# Design review: a minibinder for an AsnC family regulator from Primorskyibacter

The starting design is a 94-residue minibinder that lays its fourth strand along a strand of the target, an AsnC family transcriptional regulator from Primorskyibacter (the sequence may cover just one domain). Every structure and binding outcome here is computed, and none has been measured.

Target sequence: MTTCVFVQIRCKPGTTYLVADAIALKEIHSELYSTSGEYDLLMKLYIPEGEDVGKFINSHMLDIDGLERTMTTMTFKAF

Starting binder: MRKLVEEPEFEFEFSSKEELREKIKEVIEKTEKEAKEKGLEVGLNIFLVDENGKEVPASISATDDLRPLLDYDFEFPEGVEIKRARIYASFFKN

Modelled complex:
């Protein structure tokens, strides 16, 4: 019915909470965490049926101030 | 939020990871040149597309510094033939 995806988000220095707040205002995520490593945030969301995942991410994410880079992983099966 | 000015799409076929990387580089160079000439910021989001037109696992996006897009090693799912890529570009003004 919907596609579950995970998006890792790298933010400009000092902007991680601003980016997280922007994501919360869009109300598109089911879960959002700060993470260590190369990326700063990990987001879980469900893409509405009938939408292209790439277009959905591009339309909702790339306009966020402070966002530098995302990496999206789609899922096929939950165990 | 950045203000979106235009949102072109690019789609192309490729037969190897090397060709994929070359075509991504061409899109990066074209879009960076346009952004610089117009005083805009640019972001790209790259997806692979299977033979049925469905976007497959793993995409990568970047804004402002697009060079990391060339270093990403796409993983191709087993049992799916991947021959096309789609790039969503977004041009923004401050």
């Amino acid at each position: 019915m919907t596609t579950c995806v995970f998006v890792q988000i790298r933010c400009k220095p000092g902007t991680t909470y601003l980016v997280a707040d922007a994501i919360a205002l869009k109300e598109i995520h089911s879960e959002l965490y700060s993470t260590s490593g190369e990326y700063d945030l990990l987001m879980k969301l469900y893409i509405p049926e009938g939408e292209d995942v790439g277009k959905f991410i591009n339309s909702h994410m790339l306009d966020i101030d402070g966002l530098e880079r995302t990496m999206t992983t789609m899922t096929f099966k939950a165990f | 939020m950045r203000k979106l000015v235009e949102e072109p799409e690019f789609e192309f076929e490729f037969s190897s990871k090397e060709e994929l990387r070359e075509k991504i580089k061409e899109v990066i160079e074209k879009t960076e040149k346009e952004a610089k000439e117009k005083g805009l910021e640019v972001g790209l989001n790259i997806f692979l597309v299977d033979e049925n037109g469905k976007e497959v696992p793993a995409s990568i996006s970047a804004t402002d510094d697009l060079r990391p897009l060339l270093d990403y090693d796409f993983e191709f799912p087993e049992g799916v033939e991947i021959k096309r890529a789609r790039i969503y570009a977004s041009f923004f003004k401050n």

Binder S59, S61 and T63 pair through their backbones with target T72, T70 and E68. Alongside, binder N45, F47, Y88 and S90 face the target helix carrying G54, K55 and N58, with binder E7 and E55 nearby. Binder M1 reaches target A22, K26, D63 and I64, and binder D64 forms a salt bridge with target K12.

All mutations are in the binder. Each variant is built on and compared with the parent, the best design up to that point.

## E7K + S90N

When it comes to E7K + S90N, predicted binding stays about where it was. Binder E7 hydrogen bonds to target N58, whereas the lysine only grazes it. The asparagine at 90 keeps the serine's hydrogen bond to N58 and adds packing on target L62, while binder M1 loses several contacts. Gains and losses may cancel, and neither mutation is kept.

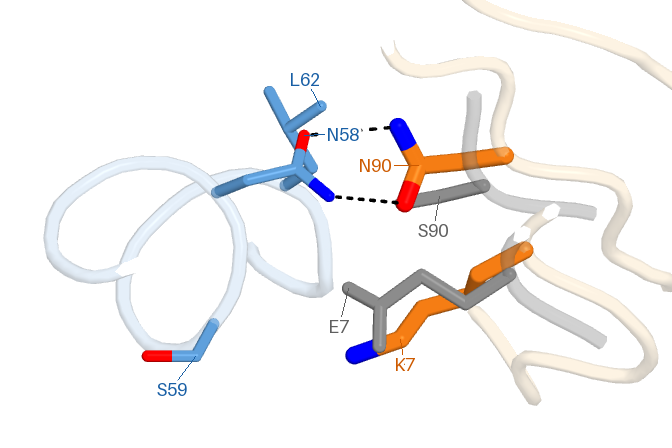
E7K and S90N near target N58, S59 and L62, with old side chains in gray, new ones in orange and target residues in blue. Here and below, any dashes link polar atoms that lie close in one sampled model; the discussion ignores those that don't recur across predictions.

## F47M + F92I

F47M + F92I is expected to leave affinity essentially intact. Methionine covers target V53 and G54 as the phenylalanine does, while isoleucine at 92 gives up most of the packing on target L62 and D63. Neither aromatic ring appears indispensable, but the parent stays.

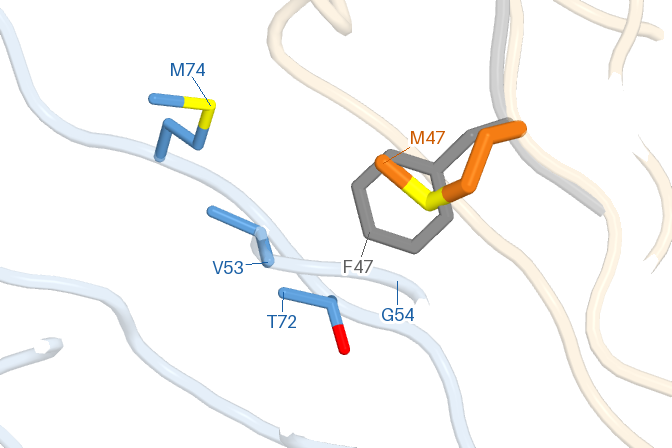
F47M with target V53, G54, T72 and M74.

## S59L

Predicted affinity after S59L is reduced. Binder S59 hydrogen bonds to target T72 through both backbone and side chain. Leucine is larger and has no hydroxyl, and the variant yields no reliable bound structure. Crowding beside the paired strands is a possible cause.

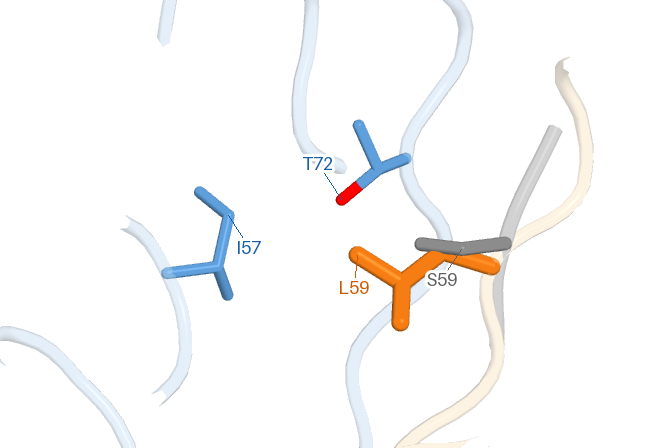
S59L with target I57 and T72.

## S59Y

With S59Y, modelled binding gets worse. Tyrosine has a hydroxyl, but on a long, rigid ring that cannot put it where serine does, next to target T72. Again the binder cannot be placed with confidence, which suggests that this site has little room.

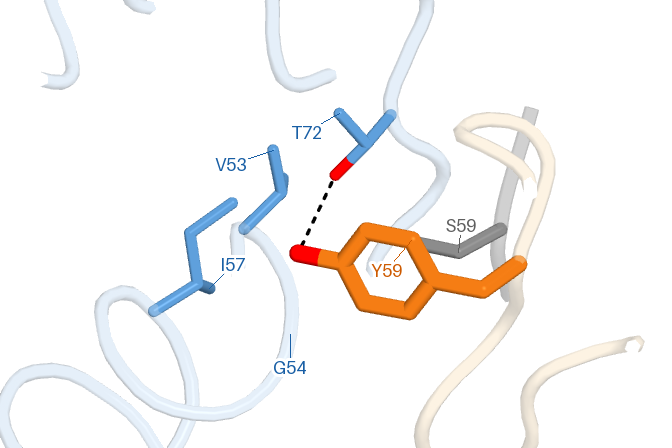
S59Y with target V53, G54, I57 and T72.

## E55Q

E55Q is expected to raise affinity for the target. Binder E55 hydrogen bonds to the backbone of target V53 and G54, but holds its negative charge close to target D52. Glutamine is similar in size, neutral and able to donate a hydrogen bond, which it makes to D52. Binder Y88 also gains packing on D52, while binder S59 loses its side-chain bond to target T72. Relief of charge repulsion is the likely benefit, and this variant becomes the parent.

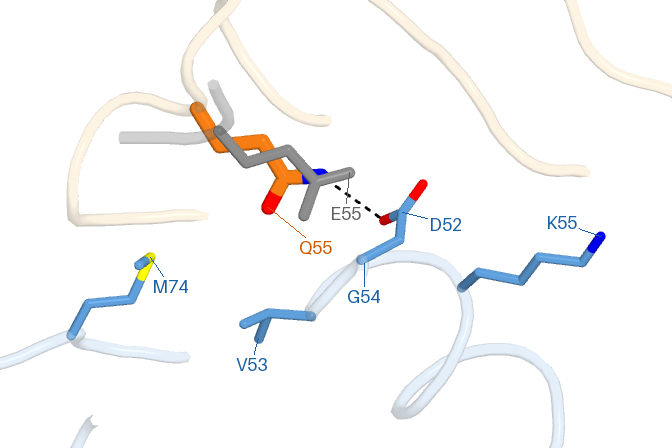
E55Q with target D52, V53, G54, K55 and M74.

## L44Y

Computed affinity after L44Y is lower. Binder L44, on the third strand, has only marginal contact with target N58 and L62, and the tyrosine variant has no dependable docked position. The contacts do not explain the loss, though a larger ring could disturb the binder's own packing.

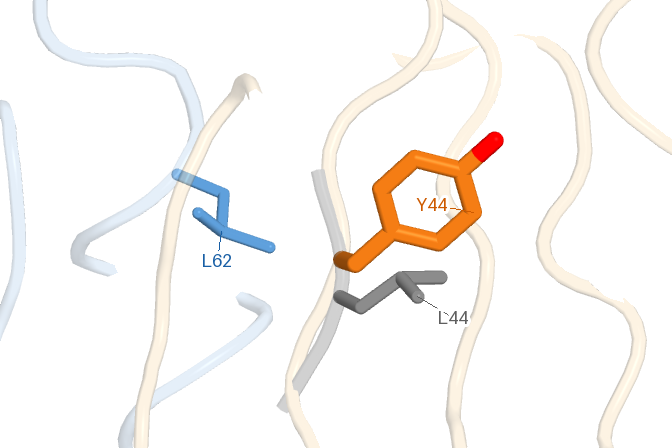
L44Y with target L62.

## A58G

As for A58G, predicted binding is about the same. Binder A58 just brushes target T72, and glycine makes similarly faint contact with T72 and M74. A backbone hydrogen bond between binder P57 and target M74 disappears at no evident cost. The methyl group seems to contribute little, and the parent is unchanged.

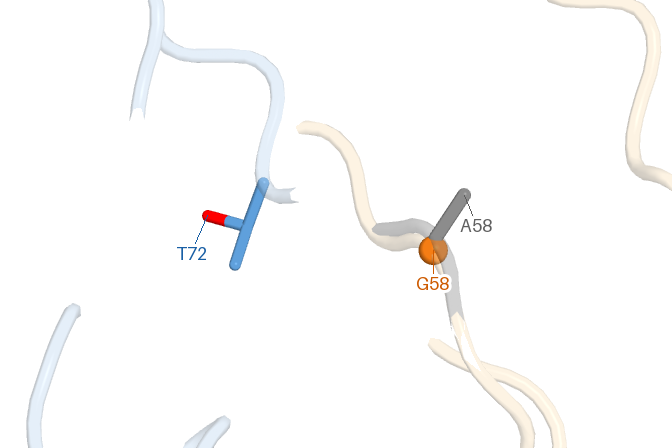
A58G with target T72.

## T63V + F92L

T63V + F92L is predicted to strengthen binding. Valine keeps the threonine's branched shape, its packing on target L62 and its backbone pairing with target E68, but drops the hydrogen bond to the backbone of target L67. Leucine at 92 retains contact with target D63 and leaves L62, where binder S90 now packs. A nonpolar valine may suit the neighboring leucine better, although the two mutations cannot be credited separately. Both are carried forward.

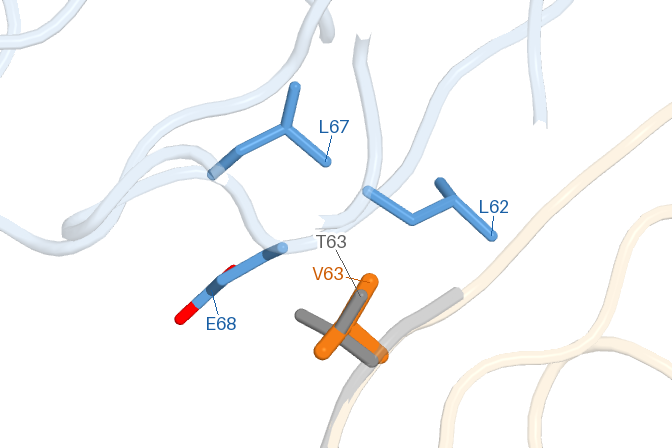
T63V with target L62, L67 and E68.

## P68K

Modelled affinity after P68K is reduced. Binder P68, in the second helix, rests against target R69. Lysine still packs there but brings a positive charge next to the arginine. Repulsion is the probable cost, perhaps along with the loss of proline's rigidity.

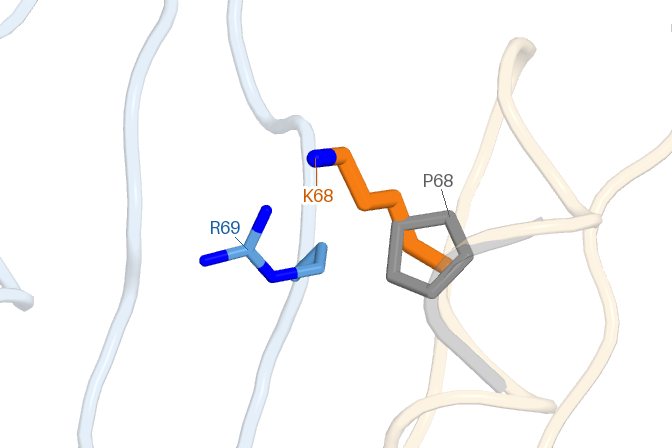
P68K with target R69.

## S59Y + Y72L

For S59Y + Y72L, predicted binding gets worse. Tyrosine at 59 does find a position this time, keeping the backbone pairing with target T72, packing on target V53, G54 and T72, and hydrogen bonding to the V53 backbone. Leucine at 72, however, loses the tyrosine's contact with target M71. Either mutation could be responsible, but the earlier substitutions at 59 also argue against bulk there.

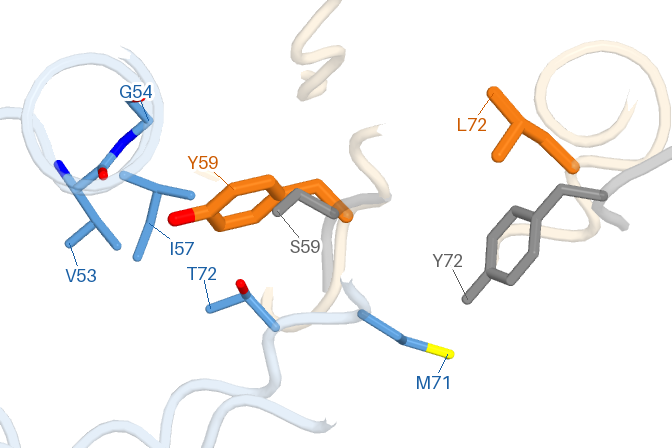
S59Y and Y72L with target V53, G54, I57, M71 and T72.

## P57T

P57T is expected to increase affinity. Binder P57 packs on target F76 and makes a backbone hydrogen bond with target M74, while threonine hardly reaches M74. The contacts therefore do not account for the gain, which might come from how the binder's loop settles. The threonine joins the parent.

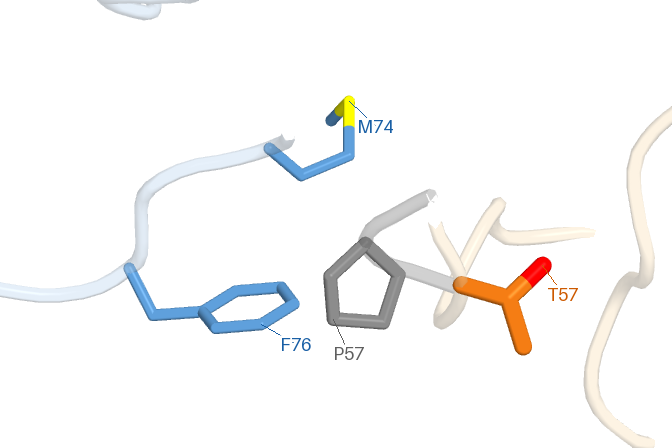
P57T with target M74 and F76.

## E7L

Predicted affinity after E7L is greatly improved. In the parent, binder E7 hydrogen bonds to target N58 and S59. Leucine instead packs on target K55 and N58, and the surrounding bonds rearrange: binder N45 gains a hydrogen bond to N58 and packing on target I57, and the backbone bond to N58 passes from binder A89 to Y88.

A nonpolar side chain can cover the aliphatic part of K55 without the cost of stripping water from a charged group. That reading also fits the lack of gain in the earlier variant with lysine here. E7L is carried forward.

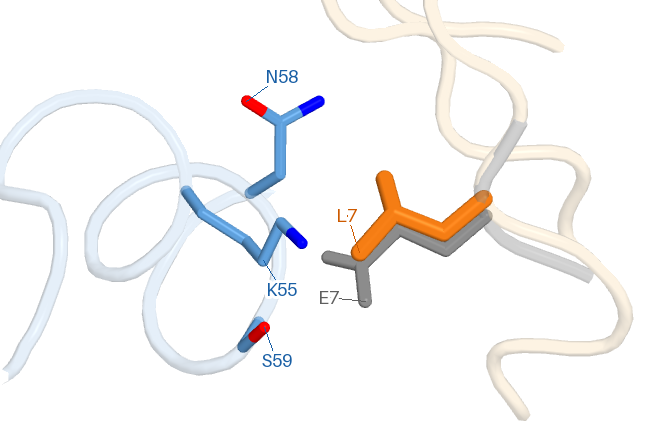
E7L with target K55, N58 and S59.

## S61L + P68K

When it comes to S61L + P68K, computed binding gets much worse. The hydroxyl of binder S61 hydrogen bonds to both the side chain and the backbone of target T70. Leucine keeps the strand pairing and packs on target L62 and T70, but cannot make those hydroxyl bonds. Lysine at 68 again sits near target R69. P68K alone gives a smaller predicted loss on an earlier parent, so losing the serine probably adds to the damage.

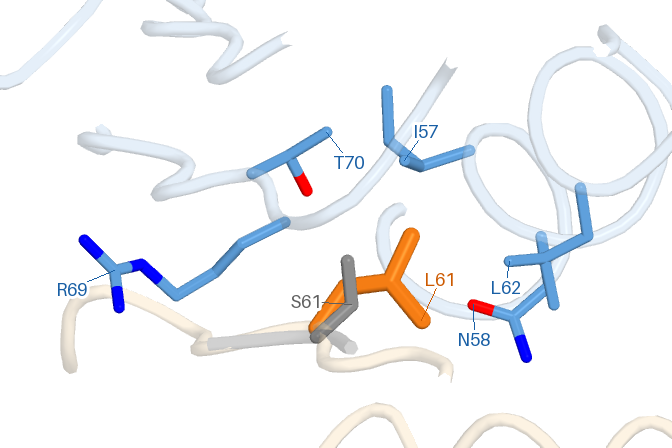
S61L with target I57, N58, L62, R69 and T70.

## N45A

N45A is expected to lower affinity sharply. The amide of binder N45 hydrogen bonds to the backbone of target G54 and to target N58, and the residue also packs on target I57. Alanine retains only packing on N58. With no other mutation present, this is good evidence that the asparagine anchors the binder to the target helix.

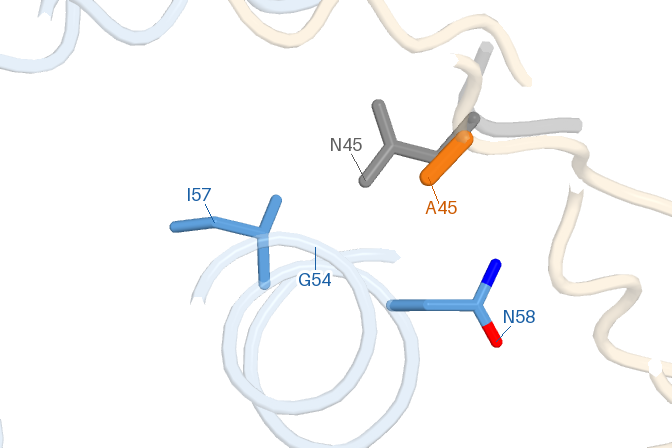
N45A with target G54, I57 and N58.

## T57V

Predicted affinity after T57V is lower. Binder T57 only skims target M74, and valine has no consistent contact at all, so the interface offers little explanation. Since threonine outperforms both proline and the similarly shaped valine, its hydroxyl may suit this loop or its exposure to water.

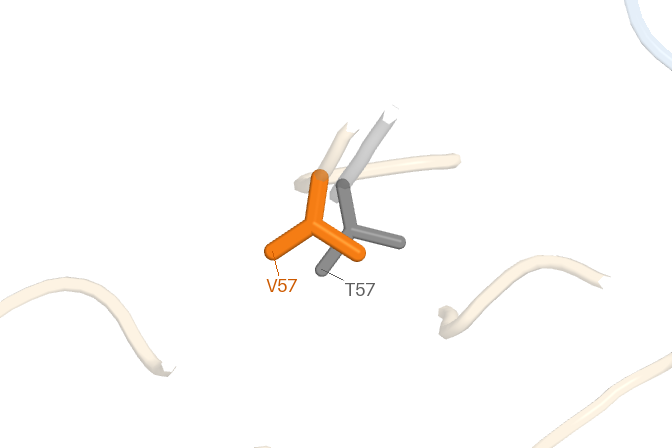
Close-up of T57V, with no target residue near enough to be drawn.

## M1Y

With M1Y, modelled binding weakens. Tyrosine preserves the methionine's packing on target K26, D63 and I64 and its backbone bond to target D65. It even adds packing and a hydrogen bond at target A22. The contacts give no reason for the decline, though a flexible methionine may fit more easily than a rigid ring.

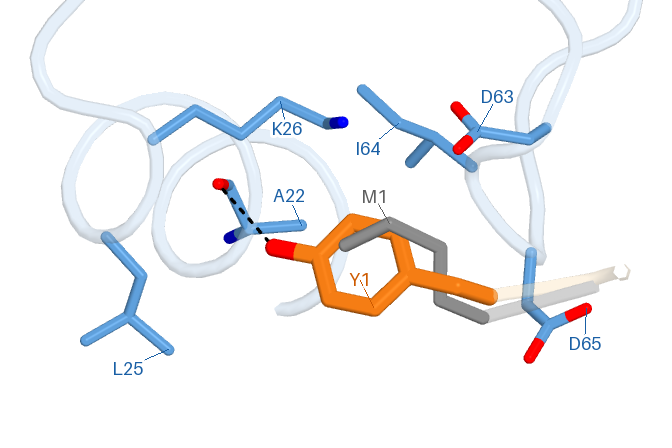
M1Y with target A22, L25, K26, D63, I64 and D65.

## Q55V + Y88Q

Q55V + Y88Q is expected to cut affinity substantially. In this parent binder Q55 packs on target M74, and valine does the same. Binder Y88 hydrogen bonds to target D52 and lies across target D52, G54, K55 and N58. Glutamine retains the K55 and N58 contacts but loses D52 and G54. The missing ring is the likelier cause, although neither mutation is tested alone.

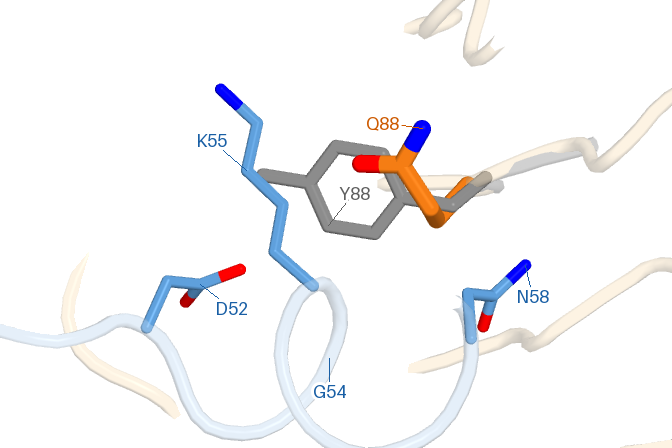
Y88Q with target D52, G54, K55 and N58.

## A58S + V63Y

Computed affinity after A58S + V63Y is much reduced. Serine at 58 adds a hydrogen bond to the backbone of target T72, where alanine makes little contact. Tyrosine at 63 keeps the valine's contacts and also reaches target N58 and L67. Meanwhile, binder L7 comes away from target K55 and N58. The large ring may force that rearrangement, but the serine's share is unknown.

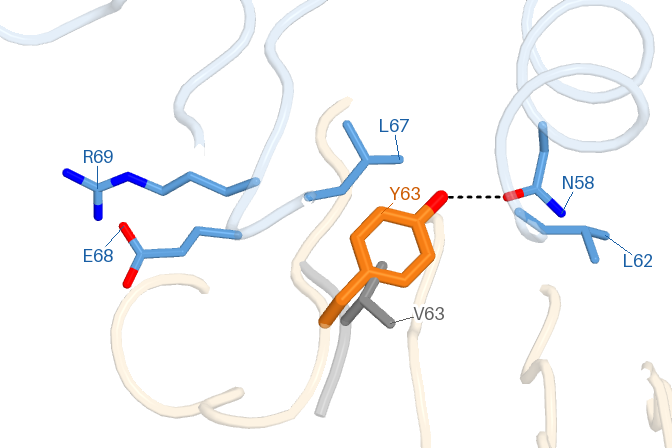
V63Y with target N58, L62, L67, E68 and R69.

## S90V

As for S90V, predicted binding gets worse. Valine exchanges the serine's hydrogen bond to target N58 for packing on target L62. Binder L7 also loses its packing on target K55 and N58, and binder N45 leaves target I57. The earlier variant with asparagine at 90 keeps the N58 bond and holds its ground, suggesting that this position needs a small polar group.

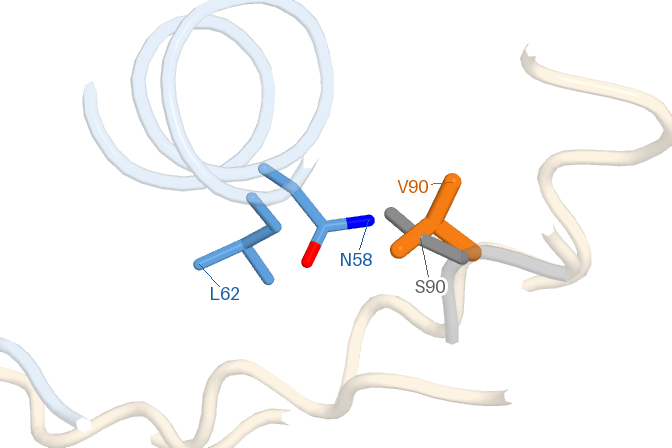
S90V with target N58 and L62.

## The resulting design

The best design carries E7L + E55Q + P57T + T63V + F92L. It is predicted to bind far better than the starting design, and its interface is modelled with confidence.

Final binder: MRKLVELPEFEFEFSSKEELREKIKEVIEKTEKEAKEKGLEVGLNIFLVDENGKQVTASISAVDDLRPLLDYDFEFPEGVEIKRARIYASFLKN

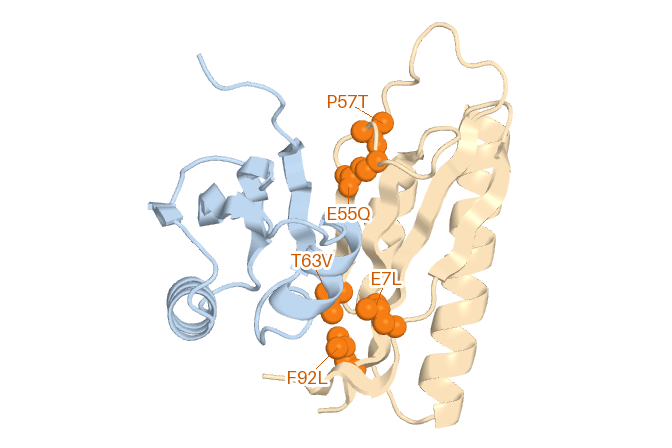
The whole final complex, with the target in pale blue, the binder in pale orange and side chains that differ from the start as orange spheres.

## What this target wants from a binder

The predictions favor a binder that pairs with the target strand at E68, T70 and T72 using compact side chains: serine at binder 59 and 61, and valine at 63. Every variant with a bulkier residue at these positions fares worse, even when it adds contacts.

On the target helix from G54 to N58, they favor hydrogen bonds flanked by nonpolar cover. Binder N45 and S90 supply the bonds, while L7 and Y88 supply the packing. The evidence is clearest for asparagine at 45 and leucine at 7, where single mutations have large predicted effects.

At the edges, the models prefer methionine to tyrosine at binder 1, threonine at 57 and neutral glutamine at 55, and they tolerate some variation at 47, 58 and 92. They disfavor a negative charge beside target D52, a positive charge beside target R69, tyrosine at binder 44, and trading the hydrogen bonds to target N58 or T70 for nonpolar contact.